# Substitutions in a minibinder against ThiS

The target is sulfur carrier protein ThiS from Nitrospiraceae.

Target sequence: MHGRNTLAIAFLSIRMKIVVNGEHREAEEPLTVAQLLETLHLRSEQVAVEINLKILDRGEFLNWNLQDGDKVEILSFIGGGSPT

Starting binder: MEGETEEERKRRIIKEAIKLQMRIAKLIRENPEFRPIKMGIQRLLNGDTSPEAIAEAIEYIDRLIEKAREGDKPPHREMLELAEKLKEKVLEL

The predicted pose of the binder on its target:
């Protein structure tokens, strides 16, 4: 975390490309589902996750490595919907 | 005595509702005409089966159905099918 050189390097040309809720993202391998959720500030117990049309069990989040081309759908239960 | 408990039944129904809402959410994202409809089913999908949470979910689903009936293109028909199935599931609670 220290040092400007640590923050200046992005390996966009050799990273994976995924789609999360319809938005293209580039990320460095390895990236687990749990780590993706953390980057998005989402808690595992408050979401449902689908990878390439397969809904993942929450027990899989820590060990599921995202792959180049993965299509990720995340449904958040936070925010409770409008009471009106 | 081999039947489901009430809590097991509710959990099963909620799991099915989540699957339907995932499809609906994708359809809304892909079709801007549904975008003004805010999701109102989060409490239910998070396990809150109180009458208030069920009513909120039904109101949301009814808005989806109403919007889906405004058109006759493929996304409208798919939304109608999904939302009607979701309503049936929620009403089983």

However plausible, all structures and binding effects here are computed predictions, not measurements.

## Contacts along binder helices 1 and 2

Step 1. In the starting binder, the initial reference, Gln42 rests against target Phe77, while Glu59 has no steady target contact. What do the binder substitutions p.Gln42Arg and p.Glu59Gln do?

Result: The pair is predicted to be neutral, so the reference stays. Arg42 reaches target Phe77, Ile78 and Gly79, but the wider contact brings no evident gain.

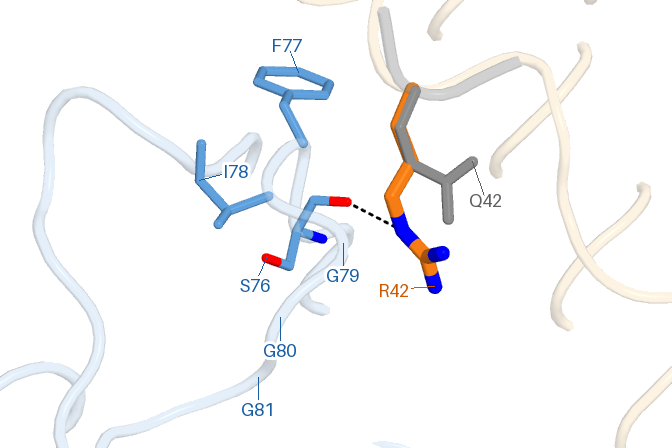
Binder p.Gln42Arg near target Phe77, Ile78 and Gly79, with the old side chain gray, the new orange and target residues blue. Dashes in these pictures mark polar contacts in a single prediction; the description keeps to bonds found in a majority of the models.

Step 2. Binder Arg29 lies against target Asn21, hydrogen-bonds to its backbone and forms a salt bridge with target Glu73; binder Asn46 touches target Phe77. How do p.Arg29His and p.Asn46Trp fare?

Result: They are predicted to destabilize the complex greatly and are discarded. No reliable binding pose emerges. Shorter, mostly uncharged histidine may lose arginine's polar links, or tryptophan may crowd the interface.

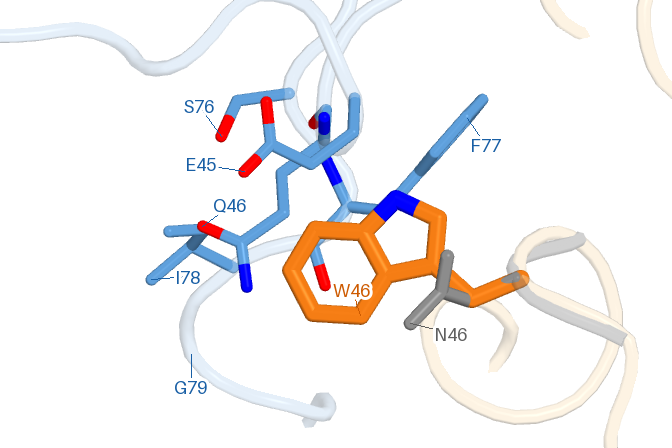
Binder p.Asn46Trp, overlaid on the reference pose, near target Glu45 and Phe77.

Step 3. Binder Ile18, in helix 1, leans on target Phe77. What follows from p.Ile18Trp?

Result: The modelled interface deteriorates sharply, and Ile18 stays. The binder cannot be placed with confidence, suggesting that the indole ring is too bulky here.

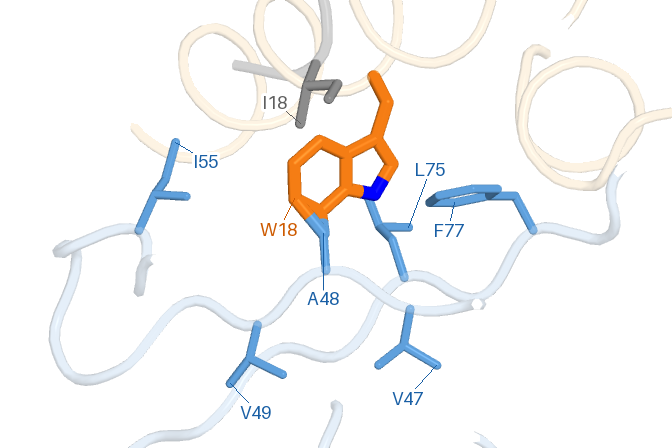
Binder p.Ile18Trp near target Ala48, Ile55 and Phe77.

Step 4. Binder Ala25, also in helix 1, makes no lasting target contact. Does p.Ala25Ser matter?

Result: It is computed to be favorable and enters the reference. Ser25 only grazes target Leu75, so the contacts do not explain why the added hydroxyl helps.

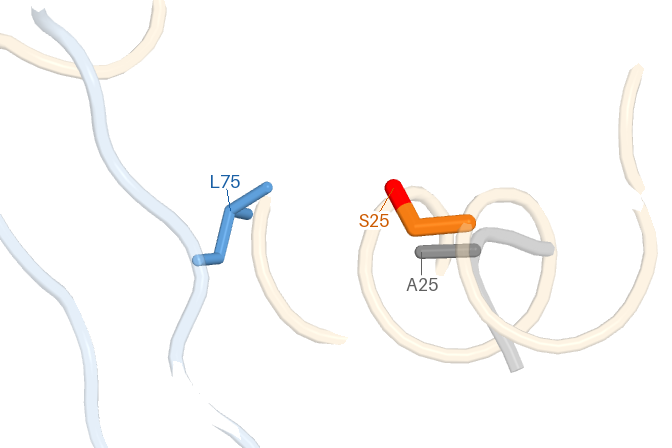
Binder p.Ala25Ser beside target Leu75.

Step 5. Binder Arg29 engages target Asn21 and Glu73, and binder Leu45, in helix 2, meets target Phe77. What happens with p.Arg29Lys and p.Leu45Gln?

Result: The pair is expected to reduce affinity greatly and is dropped. Its pose is uncertain. Lysine keeps the charge but may miss arginine's hydrogen-bond geometry, while polar glutamine may suit the aromatic ring poorly.

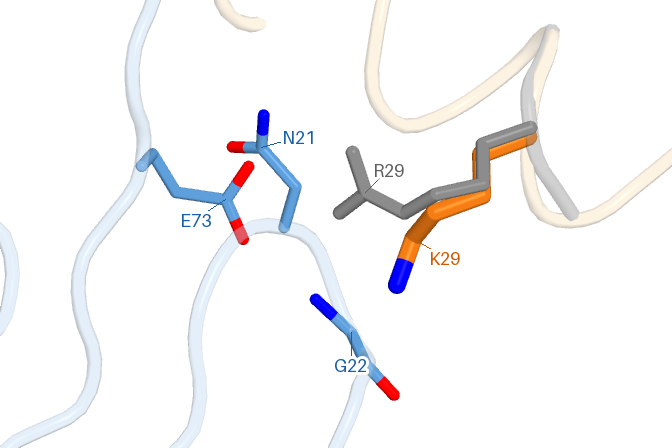
Binder p.Arg29Lys, overlaid on the reference pose, near target Asn21, Gly22 and Glu73.

## Around target Phe77

Step 6. Binder Ile18 and Leu45 both touch target Phe77. What is the effect of making them aromatic through p.Ile18Phe and p.Leu45Phe?

Result: This is predicted to be strongly deleterious, and the reference stands. No dependable pose remains, perhaps because one or both rigid rings overfill the space.

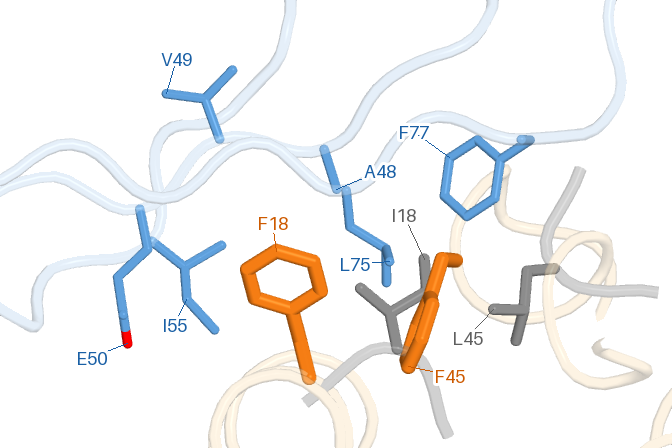
Binder p.Ile18Phe and p.Leu45Phe near target Ala48, Leu75 and Phe77.

Step 7. Binder Asn46 borders target Phe77; binder Glu56, in helix 3, has no steady target partner. What do p.Asn46Ile and p.Glu56Gln change?

Result: Predicted affinity is about the same, and neither is kept. Ile46 still meets target Phe77, and the pose shifts, bringing binder Leu45 against target Leu75. An amide at position 46 seems dispensable in this background.

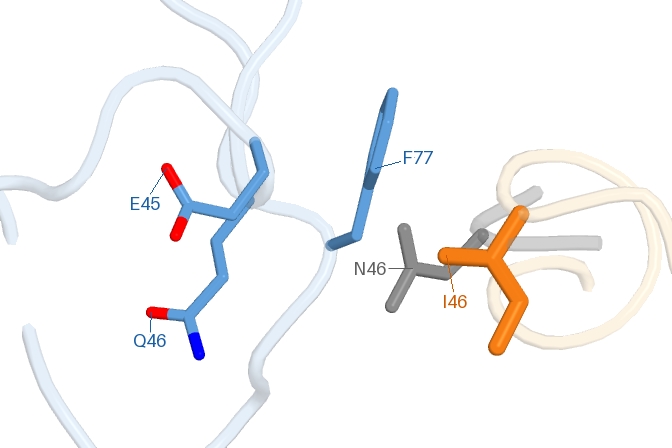
Binder p.Asn46Ile near target Glu45, Gln46 and Phe77.

Step 8. Binder Arg23 forms a salt bridge with target Glu50, and binder Arg43 contacts target Ser82. How does the complex respond to p.Arg23His and p.Arg43Thr?

Result: The pair is computed to be highly unfavorable, so both arginines stay. No trustworthy pose is found. Losing the salt bridge is a plausible cause, but either substitution could be responsible.

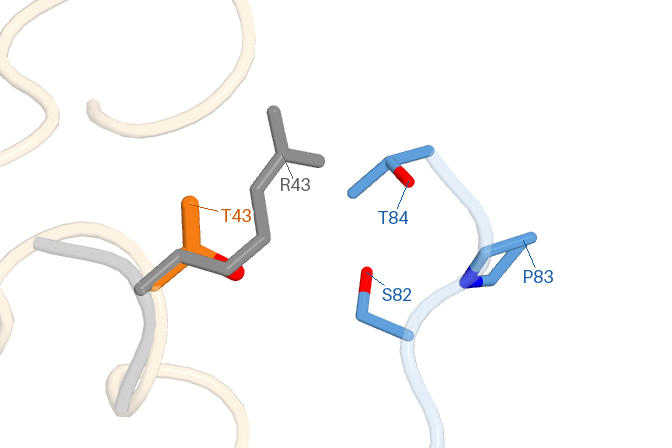
Binder p.Arg43Thr, overlaid on the reference pose, near target Ser82, Pro83 and Thr84.

## Helix 1 and the target's strands

Step 9. Binder Ile18 still adjoins target Phe77. What does its isomer do, in p.Ile18Leu?

Result: The substitution is predicted to be neutral and is not adopted. Leu18 contacts target Ala48 and Ile55 instead, apparently trading one hydrophobic patch for another of similar value.

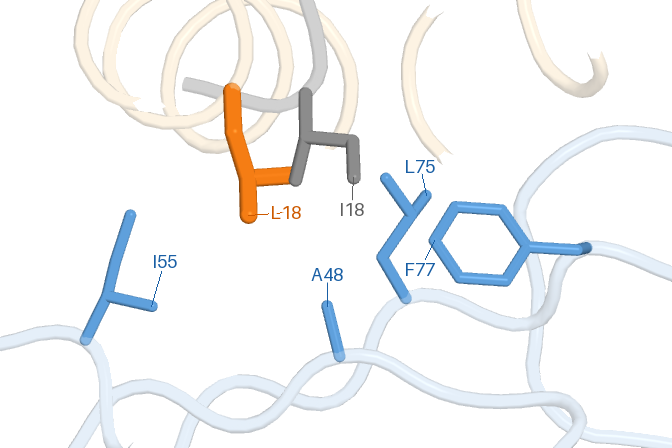
Binder p.Ile18Leu near target Ala48, Ile55 and Phe77.

Step 10. Binder Met22 spans target Ala48, Val49, Glu50, Ile55 and Leu75; binder loop residue Lys38 has no steady target contact. What comes of p.Met22Leu with p.Lys38Asp?

Result: The modelled interface deteriorates, and the reference holds. Leu22 meets target Glu50, Glu73 and Leu75. The pose shifts, separating binder Ile18, Lys19 and Met39 from target Phe77, Ile55 and Leu75, respectively. That lost packing probably matters, though either leucine's shape or the charge reversal could cause it.

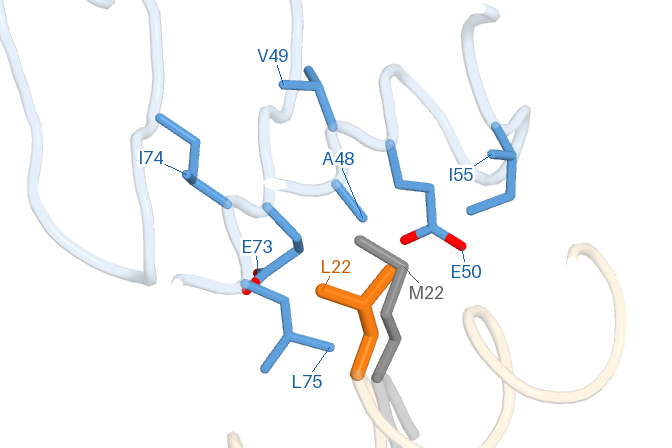
Binder p.Met22Leu near target Glu50, Glu73 and Leu75.

Step 11. Binder Met22 covers that same patch, and binder Asn46 touches target Phe77. How do p.Met22Ile and p.Asn46Gln compare with the reference?

Result: They are predicted to stabilize the complex, giving a new reference. Ile22 contacts target Glu50, Glu73 and Leu75; binder Gln46 retains target Phe77, which binder Ile18 loses. Less flexible isoleucine may sit well on the strands, or longer glutamine may reach the ring better; their effects are not separated.

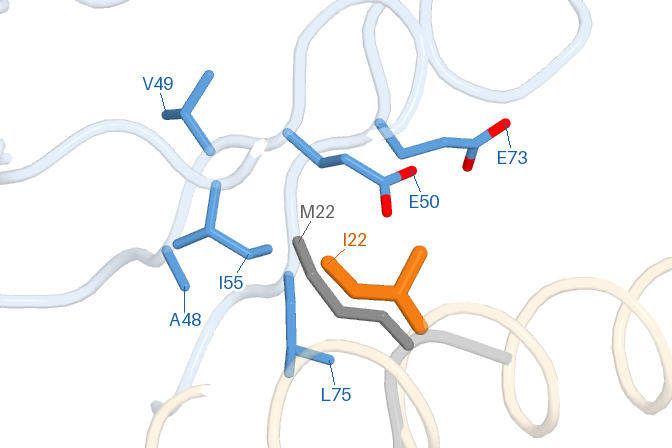
Binder p.Met22Ile near target Glu50, Glu73 and Leu75.

Step 12. Binder Ile18 now touches target Ala48, while binder Arg11 has no steady target contact. What do p.Arg11Asp and p.Ile18Leu do here?

Result: The pair is expected to enhance affinity and is carried forward. Leu18 bridges target Ala48, Ile55 and Phe77. Since leucine was neutral in step 9, the gain may reflect its new neighbor, binder Ile22, or the charge reversal at position 11.

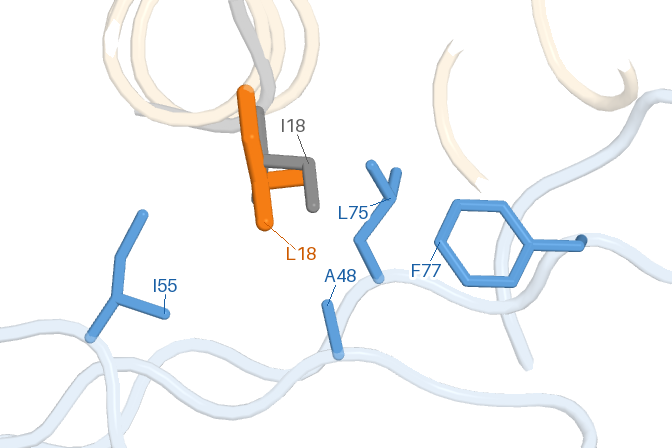
Binder p.Ile18Leu among target Ala48, Ile55, Leu75 and Phe77.

## Helix 2 and the residues before it

Step 13. Binder Gln42 and Gln46 both lie against target Phe77. What happens when p.Gln42Leu and p.Gln46Ile make them hydrophobic?

Result: This is computed to be strongly unfavorable, and both glutamines stay. Leu42 contacts target Leu75, Ser76 and Phe77, and binder Ile46 keeps the ring contact. Binder Leu18 gains target Leu75, but binder Leu45 loses target Phe77. Because Ile46 was tolerated in step 7, Leu42 displacing Leu45 is a plausible explanation, although the background differs.

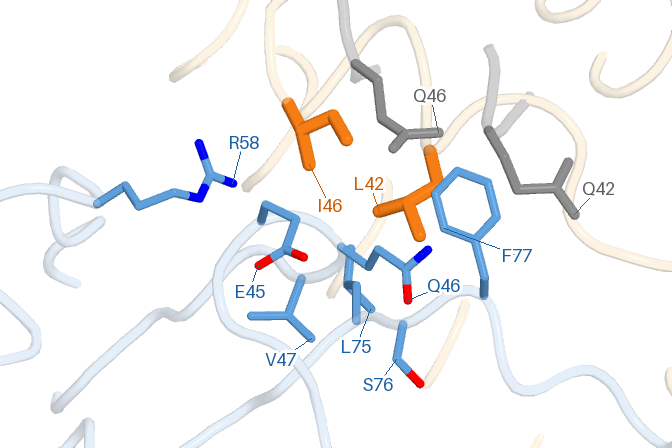
Binder p.Gln42Leu and p.Gln46Ile near target Leu75, Ser76 and Phe77.

Step 14. Binder Leu45 rests on target Phe77. What does p.Leu45Ala do by itself?

Result: It is predicted to be deleterious and is not kept. Binder Ala45 still touches target Phe77, and binder Met39 joins it. Binder Gln46 leaves the ring and hydrogen-bonds to the backbone of target Glu45, while binder Asp11 nears the like-charged target Asp57. A methyl group probably covers the ring less well than leucine.

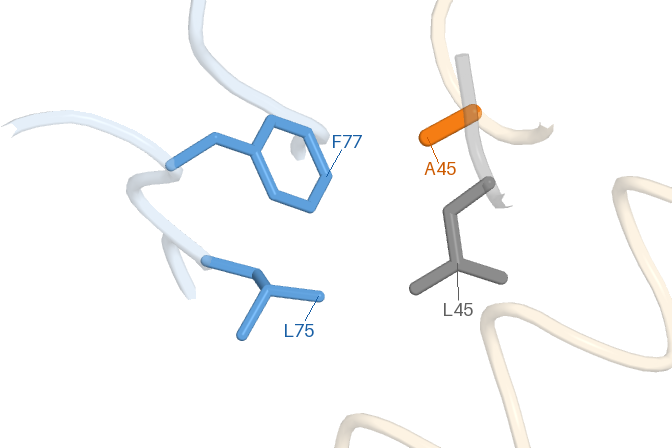
Binder p.Leu45Ala near target Leu75 and Phe77.

Step 15. Binder Arg29 links to target Asn21 and Glu73, and binder loop residue Met39 touches target Leu75. What follows from p.Arg29His and p.Met39Ala?

Result: The modelled interface deteriorates severely, leaving the reference unchanged. As in the earlier variants lacking Arg29, no convincing pose appears. This implicates its polar links, although lost methionine packing may contribute.

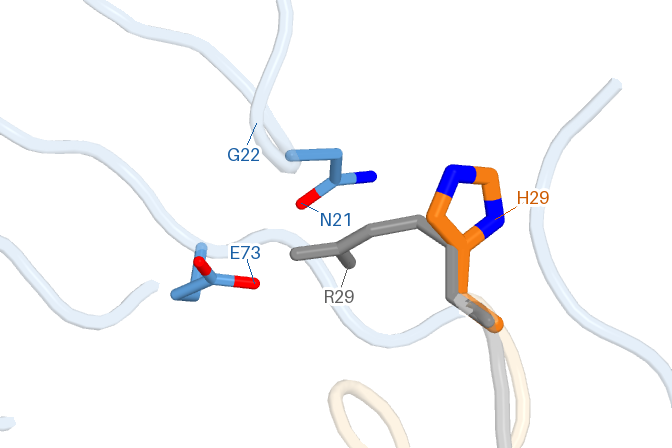
Binder p.Arg29His, overlaid on the reference pose, near target Asn21, Gly22 and Glu73.

Step 16. Binder Met39 and Leu45 contact target Leu75 and Phe77, respectively. How do p.Met39Gln and p.Leu45Tyr fare?

Result: They are expected to reduce affinity greatly and are set aside. Gln39 merely brushes target Leu75, Ser76 and Phe77. Binder Tyr45 keeps target Phe77, but binder Gln46 loses it. Weaker hydrophobic packing, crowding by tyrosine, or both could be the cause.

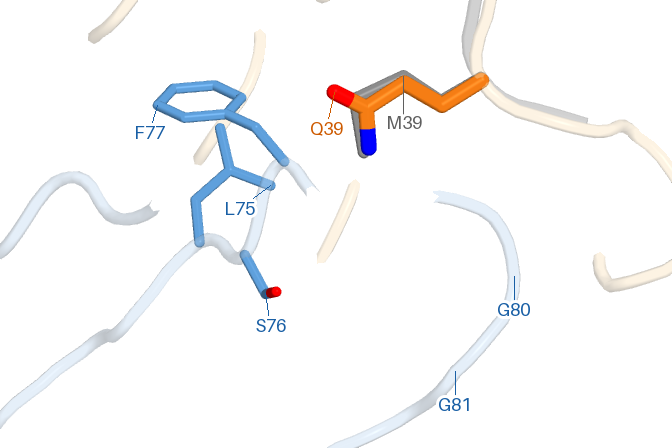
Binder p.Met39Gln near target Leu75, Ser76 and Phe77.

## The whole interface

The best design is the reference from step 12: MEGETEEERKDRIIKEALKLQIRISKLIRENPEFRPIKMGIQRLLQGDTSPEAIAEAIEYIDRLIEKAREGDKPPHREMLELAEKLKEKVLEL

It carries p.Arg11Asp, p.Ile18Leu, p.Met22Ile, p.Ala25Ser and p.Asn46Gln. Its interface is confidently modelled and computed to be far more favorable than the starting one.

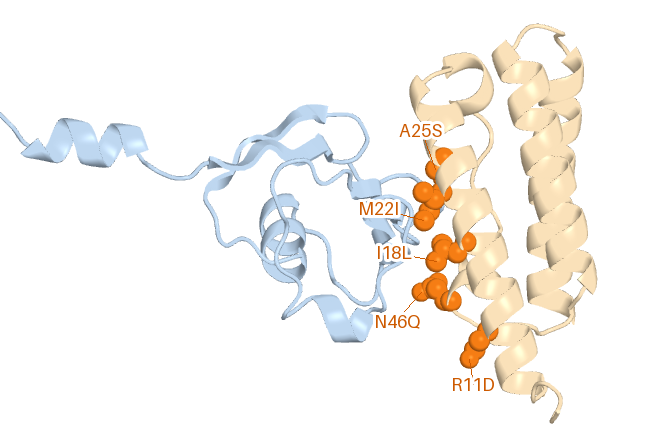
The final complex, with the target pale blue, the binder pale orange and side chains that differ from the start as orange spheres.

The predictions favor medium-sized hydrophobic side chains at the center: binder Leu18 against target Ala48, Ile55 and Phe77; binder Ile22 across target Glu50, Ile55, Glu73 and Leu75; binder Met39 on target Leu75; and binder Leu45 on target Phe77.

Around them, the predictions favor polar residues: binder Gln42 and Gln46 beside target Phe77, serine at binder position 25, and binder Arg29 linking target Asn21 and Glu73, although Arg29 is never substituted alone. Binder Lys15 pairs with target Asp57, and binder Lys19 and Gln21 touch target Ile55 and Leu75, respectively, but these positions are untested.

In the binder, the predictions argue directly against tryptophan at 18 and alanine at 45. From paired substitutions only, they also discourage phenylalanine at 18, aromatic or polar residues at 45, making both 42 and 46 hydrophobic, and replacing Arg29, Met39, or Arg23 together with Arg43.